Designing a nanobody against DsrE from Acholeplasmataceae

The target is the sulfur reduction protein DsrE from Acholeplasmataceae, or possibly one domain of it. The site is a largely hydrophobic helical surface bordered by strands and polar loops.

Target sequence: MKVLFHIDEISKWSLLSANIKNILKENPSLSVSVVANAEAVDLFATQISLEKNVTYFVCNNALTSRKIDKTKLVSNIEITPSGVYKILLLQEEGYKYIKP

Starting nanobody: QVQLVESGGGLVQAGGSLRLSCAASGIDSNIKFLGWYRQAPGKERELVAGIETDSGSTYYADSVKGRFTISRDNAKNTVYLQMNSLKPEDTAVYYCAALYLGGSFRLYWGQGTQVTVSS

Predicted complex (target, then binder):
Amino acid sequence: MKVLFHIDEISKWSLLSANIKNILKENPSLSVSVVANAEAVDLFATQISLEKNVTYFVCNNALTSRKIDKTKLVSNIEITPSGVYKILLLQEEGYKYIKP
Amino acid sequence: QVQLVESGGGLVQAGGSLRLSCAASGIDSNIKFLGWYRQAPGKERELVAGIETDSGSTYYADSVKGRFTISRDNAKNTVYLQMNSLKPEDTAVYYCAALYLGGSFRLYWGQGTQVTVSS
Repeated sequence: MKVLFHIDEISKWSLLSANIKNILKENPSLSVSVVANAEAVDLFATQISLEKNVTYFVCNNALTSRKIDKTKLVSNIEITPSGVYKILLLQEEGYKYIKP
Repeated sequence: QVQLVESGGGLVQAGGSLRLSCAASGIDSNIKFLGWYRQAPGKERELVAGIETDSGSTYYADSVKGRFTISRDNAKNTVYLQMNSLKPEDTAVYYCAALYLGGSFRLYWGQGTQVTVSS
């Protein structure tokens, strides 16, 4: 089973992280991806901890419009041209959509 | 509440052109993507082209890049797909789609319009 978490608000980071930890404890073999867009892309230029074995997609359109210095982004993320388009593509691949 | 009505399909010779139209109503700020999918006989429905409503950025499947152009007329609330250099493998039912991302994921679909490309 494949799960996609969508985060677009900074205030949802702790809830997102808890949801990911809980779902992976229930089923460690889940494929988990995160798509961050809008203000939530700011998080990835701070000292946050990413969950292990989770793919994080960060929207480039949002990074550009918010003038985020990409050299300050945490490691182990993937920059995607558009968060919305990535959500569509992942849904076509059978990911289940969750927005904490 | 979202309603999508396609038009412009038909029969065309290979190498020809068609322009599909999608009249959209009920579009609000939670609709984040407008686009076209297609489904050929015996195949799964696939995304062909789309526009992000906030940014205006466009996206194309590899199989149609350089041949198809998506555009939107906000005044008429209409989405267009200009299809040039058509090939028999473009034969499909084409569906207009709208993506809602207002806390949940929902795709709204039109009824579809048939495009047939003969050799």

Both the structures and the binding effects described here come from computation, and none is an experimental measurement. Numbering is sequential along each chain, with no antibody scheme applied.

The site centers on the target's helical V84, Y85, I87, L88 and Q91. Nearby are its H6 and Y97 on strands, N61 on another helical stretch, and D8, S82 and K99 in loops. Mutations are always in the nanobody, and each mutant is compared with the template, meaning the best design so far.

The first mutant is F33→T + Y59→F + L99→S. In the template, F33 of CDR1 lies against the target's V84, Y85 and L88, Y59 of CDR2 against its S82 and Y85, and L99 of CDR3 against its L88. The combination is predicted to be very harmful, leaving no reliable binding pose. Trading two large hydrophobic side chains for small polar ones probably removes too much cover from the helix, though no single mutation can be blamed.

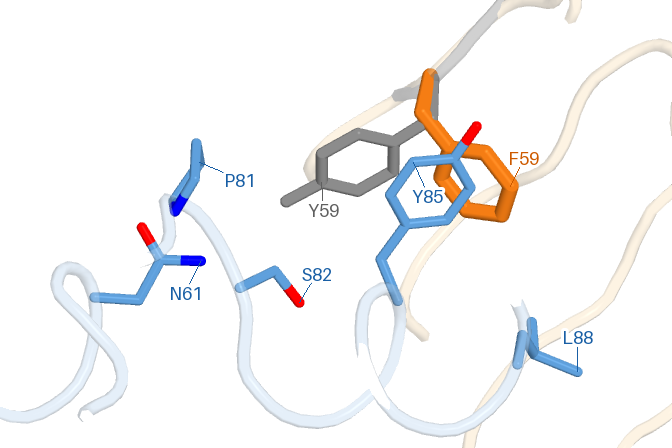
Y59→F laid onto the template's pose near target S82, Y85 and L88, with the old side chain gray, the new one orange and target residues blue. Each close-up shows one of several predicted models, with close polar atoms joined by dashes; the text follows the consensus of the predictions, so the two can differ.

Next is K32→I + S55→T + Y59→M. K32 in CDR1 rests on target V84, S55 in CDR2 grazes target N61, and Y59 covers target S82 and Y85. These are predicted to be very harmful together, and the complex becomes uncertain. Losing the charge at 32 or the ring at 59 could be responsible.

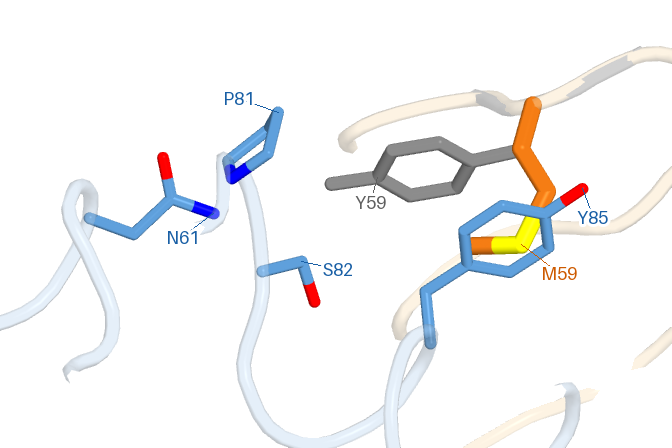
Y59→M laid onto the template's pose near target N61, S82 and Y85.

G103→S adds a side chain in CDR3, where the glycine only brushes target Y97 and K99. It is predicted to be harmful. The serine makes no lasting contact with the target, and although the nanobody's Y59 gains a hydrogen bond to target S82, that does not compensate. The loop may need glycine's backbone freedom.

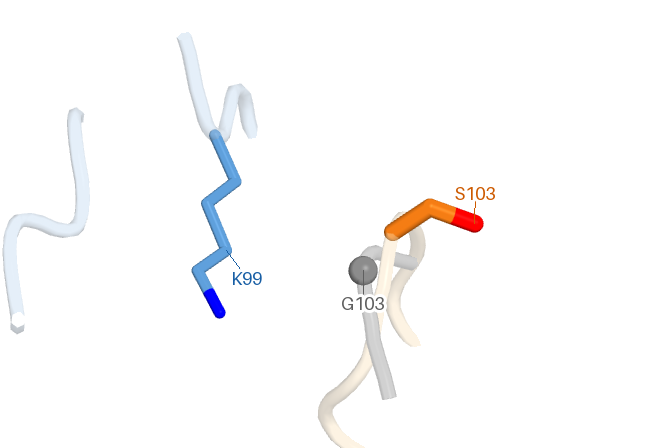
G103→S beside target K99.

In S57→F + Y59→D + L101→M, the old residues are a CDR2 serine skimming target N61, the tyrosine on target S82 and Y85, and a CDR3 leucine against target V84, I87 and Y97. The set is predicted to be severely harmful, with no dependable pose. A carboxylate is a poor substitute for a ring beside target Y85, but the other two mutations may contribute.

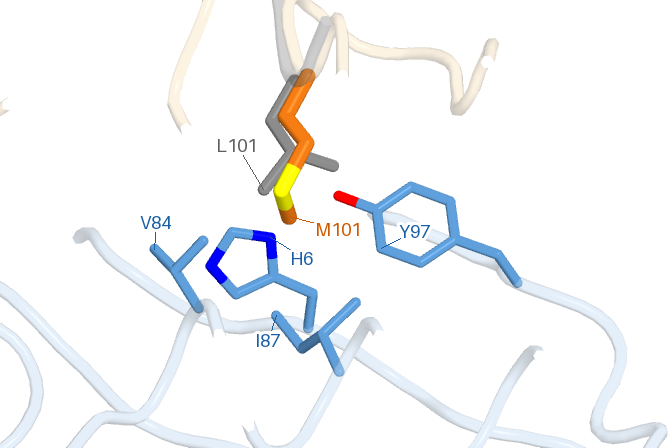
L101→M among target H6, V84, I87 and Y97.

K32→L + E52→S + F105→Y touches all three CDRs. K32 sits on target V84, as does E52, which also hydrogen-bonds to target N61 and S82. F105 nestles among target I87, L88, Q91 and Y97. This mutant is predicted to be very harmful, and its placement is unclear. Serine is probably too short to replace the glutamate's hydrogen bonds, which is one of several possible causes.

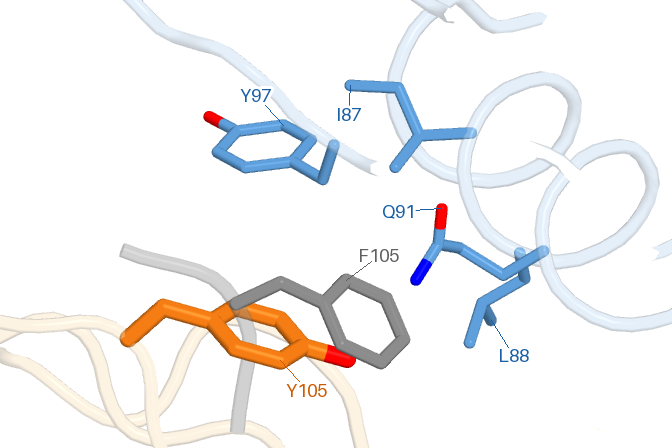
F105→Y laid onto the template's pose among target I87, L88, Q91 and Y97.

L99→V shortens the leucine that meets target L88. Even alone, it is predicted to be highly harmful, and no convincing pose remains. Valine is still hydrophobic but branches closer to the backbone, so reach and shape seem to matter here.

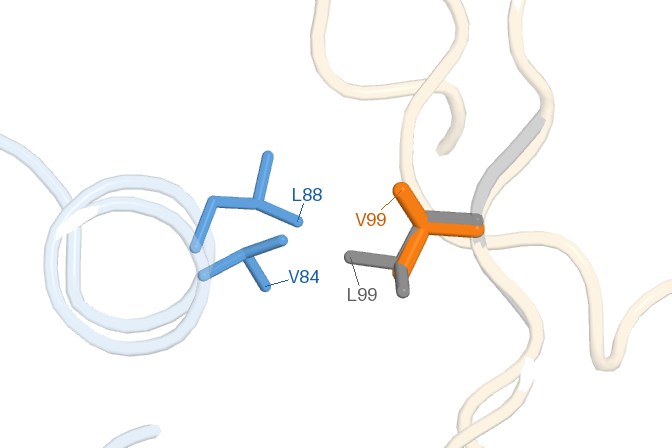
L99→V near target V84 and L88.

G103→I puts a bulky, branched residue where glycine lightly touches target Y97 and K99. It is predicted to be very harmful, with the nanobody no longer placed reliably. Since serine also costs something, this spot likely has little room or needs a backbone shape that side chains disfavor.

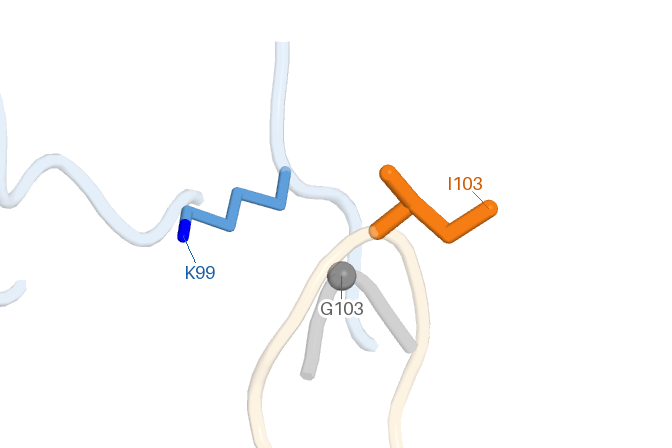
G103→I beside target K99.

One position along, S104→A removes the hydroxyl from a serine that just reaches target Y97. This is predicted to be harmless, making essentially no difference. Alanine keeps the same faint contact, which suggests the hydroxyl does little. The template keeps its serine.

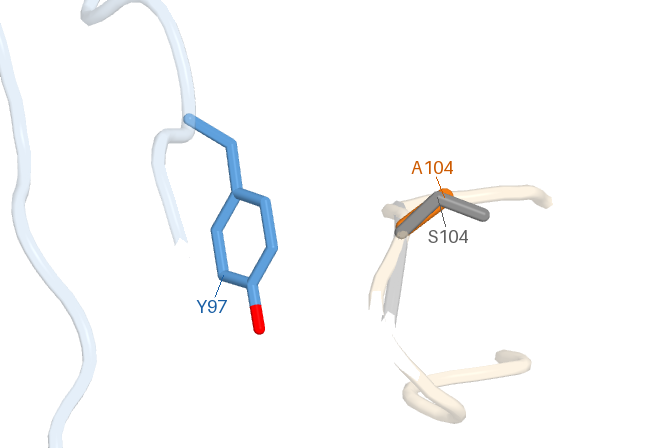
S104→A beside target Y97.

L99→Y places an aromatic ring where leucine meets target L88. The swap is predicted to be strongly harmful and gives no trustworthy pose. With both smaller and larger replacements faring badly, the space probably fits leucine quite closely.

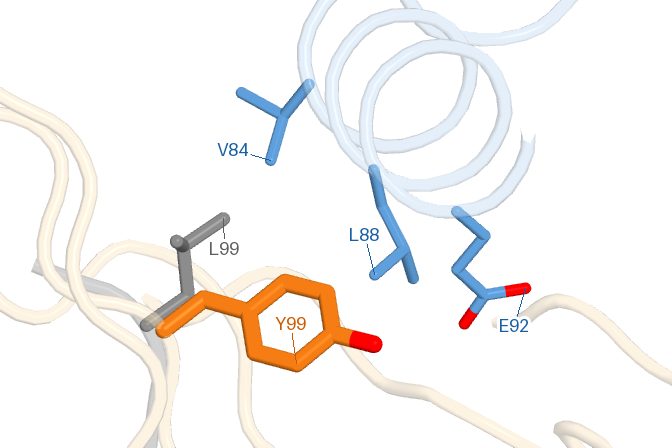
L99→Y near target V84, L88 and E92.

G103→L + F105→N + L107→W stays within CDR3. G103 and L107 make only glancing contacts, the former with target Y97 and K99 and the latter with target L88, while F105 lies among target I87, L88, Q91 and Y97. Together they are predicted to be very harmful, and the pose is unresolved. Bulk at 103 and the loss of the ring at 105 are both plausible reasons.

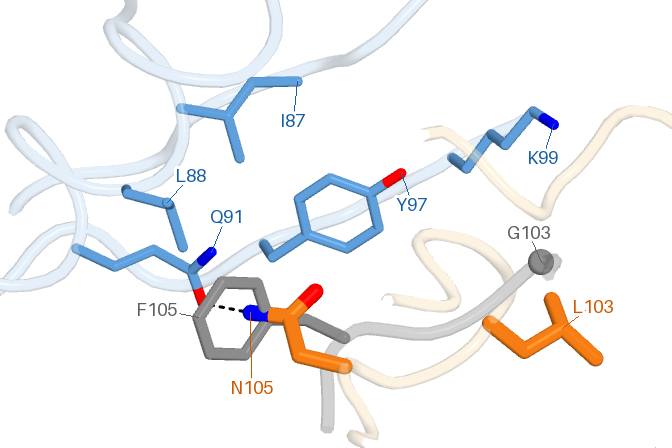
F105→N and G103→L near target I87, L88, Q91, Y97 and K99.

Y59→W + L99→Y + S104→L enlarges the residues touching target S82 and Y85, target L88 and, faintly, target Y97, respectively. This is predicted to be severely harmful, again without a credible complex. L99→Y does as much alone, so we learn little about the other two.

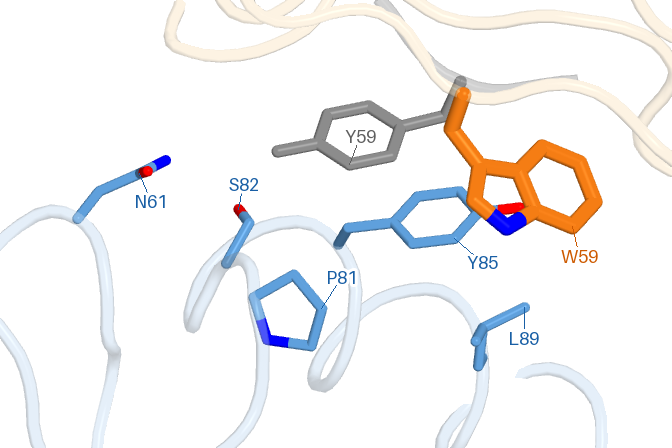
Y59→W laid onto the template's pose near target S82, Y85 and L89.

F105→W expands the ring held among target I87, L88, Q91 and Y97. By itself it is predicted to be very harmful, and no reliable pose emerges. The indole may be too wide. Along with the mutants carrying tyrosine or asparagine here, this hints that the spot prefers a plain phenyl ring.

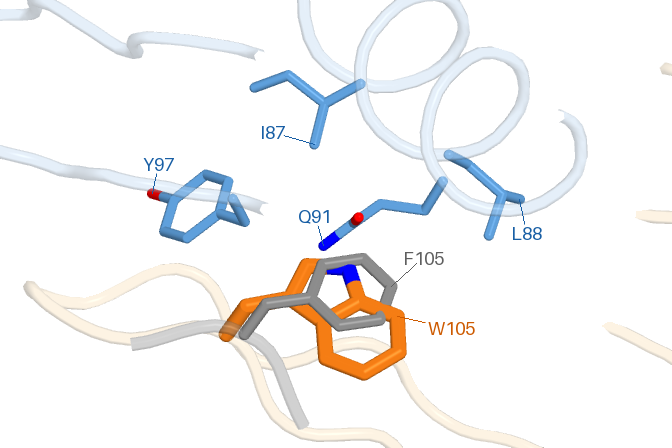
F105→W among target I87, L88, Q91 and Y97.

K32→R + F33→M + Y59→F changes three residues around the helix. K32 touches target V84, F33 covers target V84, Y85 and L88, and Y59 lies on target S82 and Y85. The combination is predicted to be very helpful, and it becomes the template.

R32 forms a salt bridge with target D8, despite also coming near the positive charge of target K99. M33 keeps target V84 and L88, while F59 now spans target V84, Y85 and L88. In CDR3, L101 leaves target V84 but picks up target H6 and a backbone hydrogen bond to target K99. Arginine's reach probably helps, and a flexible methionine may let the phenyl ring settle onto the helix. The credit belongs to the group, since Y59→F also appears in the first mutant, with the opposite result.

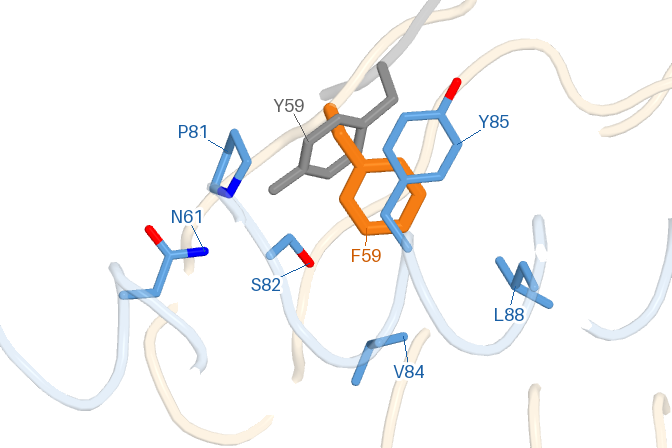
Y59→F near target S82, V84, Y85 and L88.

On this template, S55→T + S57→T + F59→Y alters CDR2. S55 has no persistent target contact, S57 rests on target N61, and F59 covers target V84, Y85 and L88. The mutant is predicted to be harmful. T55 makes no stable contact and T57 only grazes target N61. Y59 hydrogen-bonds to target S82 and keeps target Y85, but gives up target V84 and L88. The hydrogen bonds from E52 to target N61 and from the L101 backbone to target K99 also disappear. The hydroxyl may draw the ring away from the hydrophobic patch, although S57→T could share the blame.

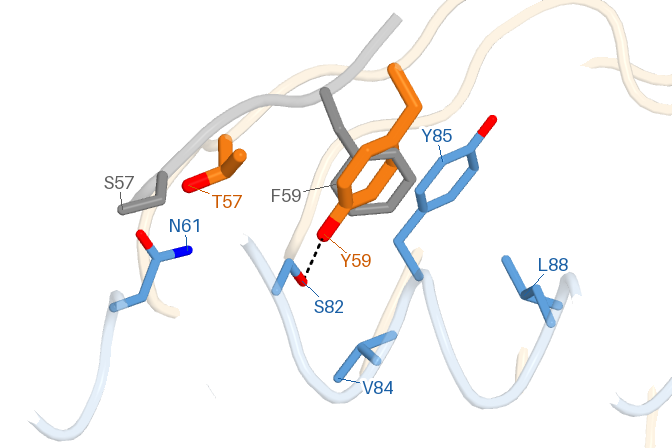
F59→Y and S57→T near target N61, S82, V84, Y85 and L88.

S55→T alone adds a methyl group to that serine, which has no regular contact with the target. It is predicted to be helpful and is carried into the template. T55 now sits against target N61, so the methyl likely fills a small gap. This points to the accompanying mutations as the trouble in the earlier mutants containing it.

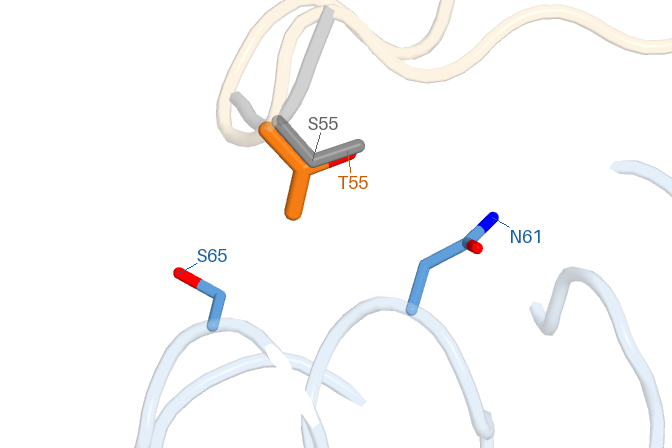
S55→T beside target N61 and S65.

L101→F replaces the leucine that contacts target H6, I87 and Y97 and whose backbone hydrogen-bonds to target K99. It is predicted to be very harmful, leaving the binding pose in doubt. A rigid ring probably cannot fit the recess that branched leucine occupies.

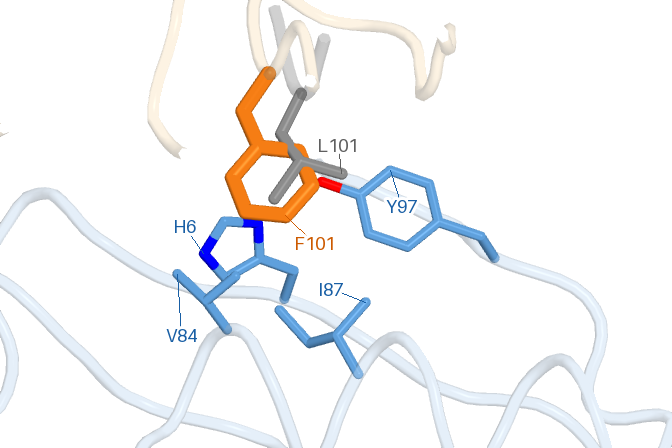
L101→F among target H6, V84, I87 and Y97.

The best design overall carries K32→R + F33→M + S55→T + Y59→F. It is predicted to bind far better than the start, and its interface is modelled with confidence.

Final nanobody: QVQLVESGGGLVQAGGSLRLSCAASGIDSNIRMLGWYRQAPGKERELVAGIETDTGSTFYADSVKGRFTISRDNAKNTVYLQMNSLKPEDTAVYYCAALYLGGSFRLYWGQGTQVTVSS

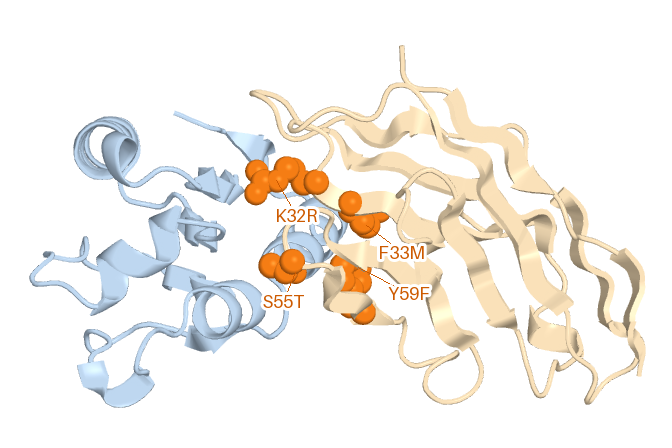
The whole final complex, with the target pale blue, the nanobody pale orange and the side chains that differ from the start as orange spheres.

The predictions favor closely fitted hydrophobic cover over the target's V84, Y85, I87 and L88 and the neighboring Y97. On the nanobody, that means leucine at 99 and 101, phenylalanine at 105, and methionine at 33 paired with phenylalanine at 59, supported by framework L47. Around the rim, they favor an arginine at 32 reaching target D8, a glutamate at 52 hydrogen-bonding to target N61 and S82, and the small T55 and S57 against target N61. The preferences at 32, 33 and 59 emerge as a set, and those at 52 and 57 are never tested alone.

Position 104 tolerates alanine, but the rest of the CDR3 contact surface looks unforgiving. The predictions argue against a side chain at 103, resizing L99, enlarging L101 or F105, and giving up hydrophobic contact at 59 for a hydrogen bond to target S82.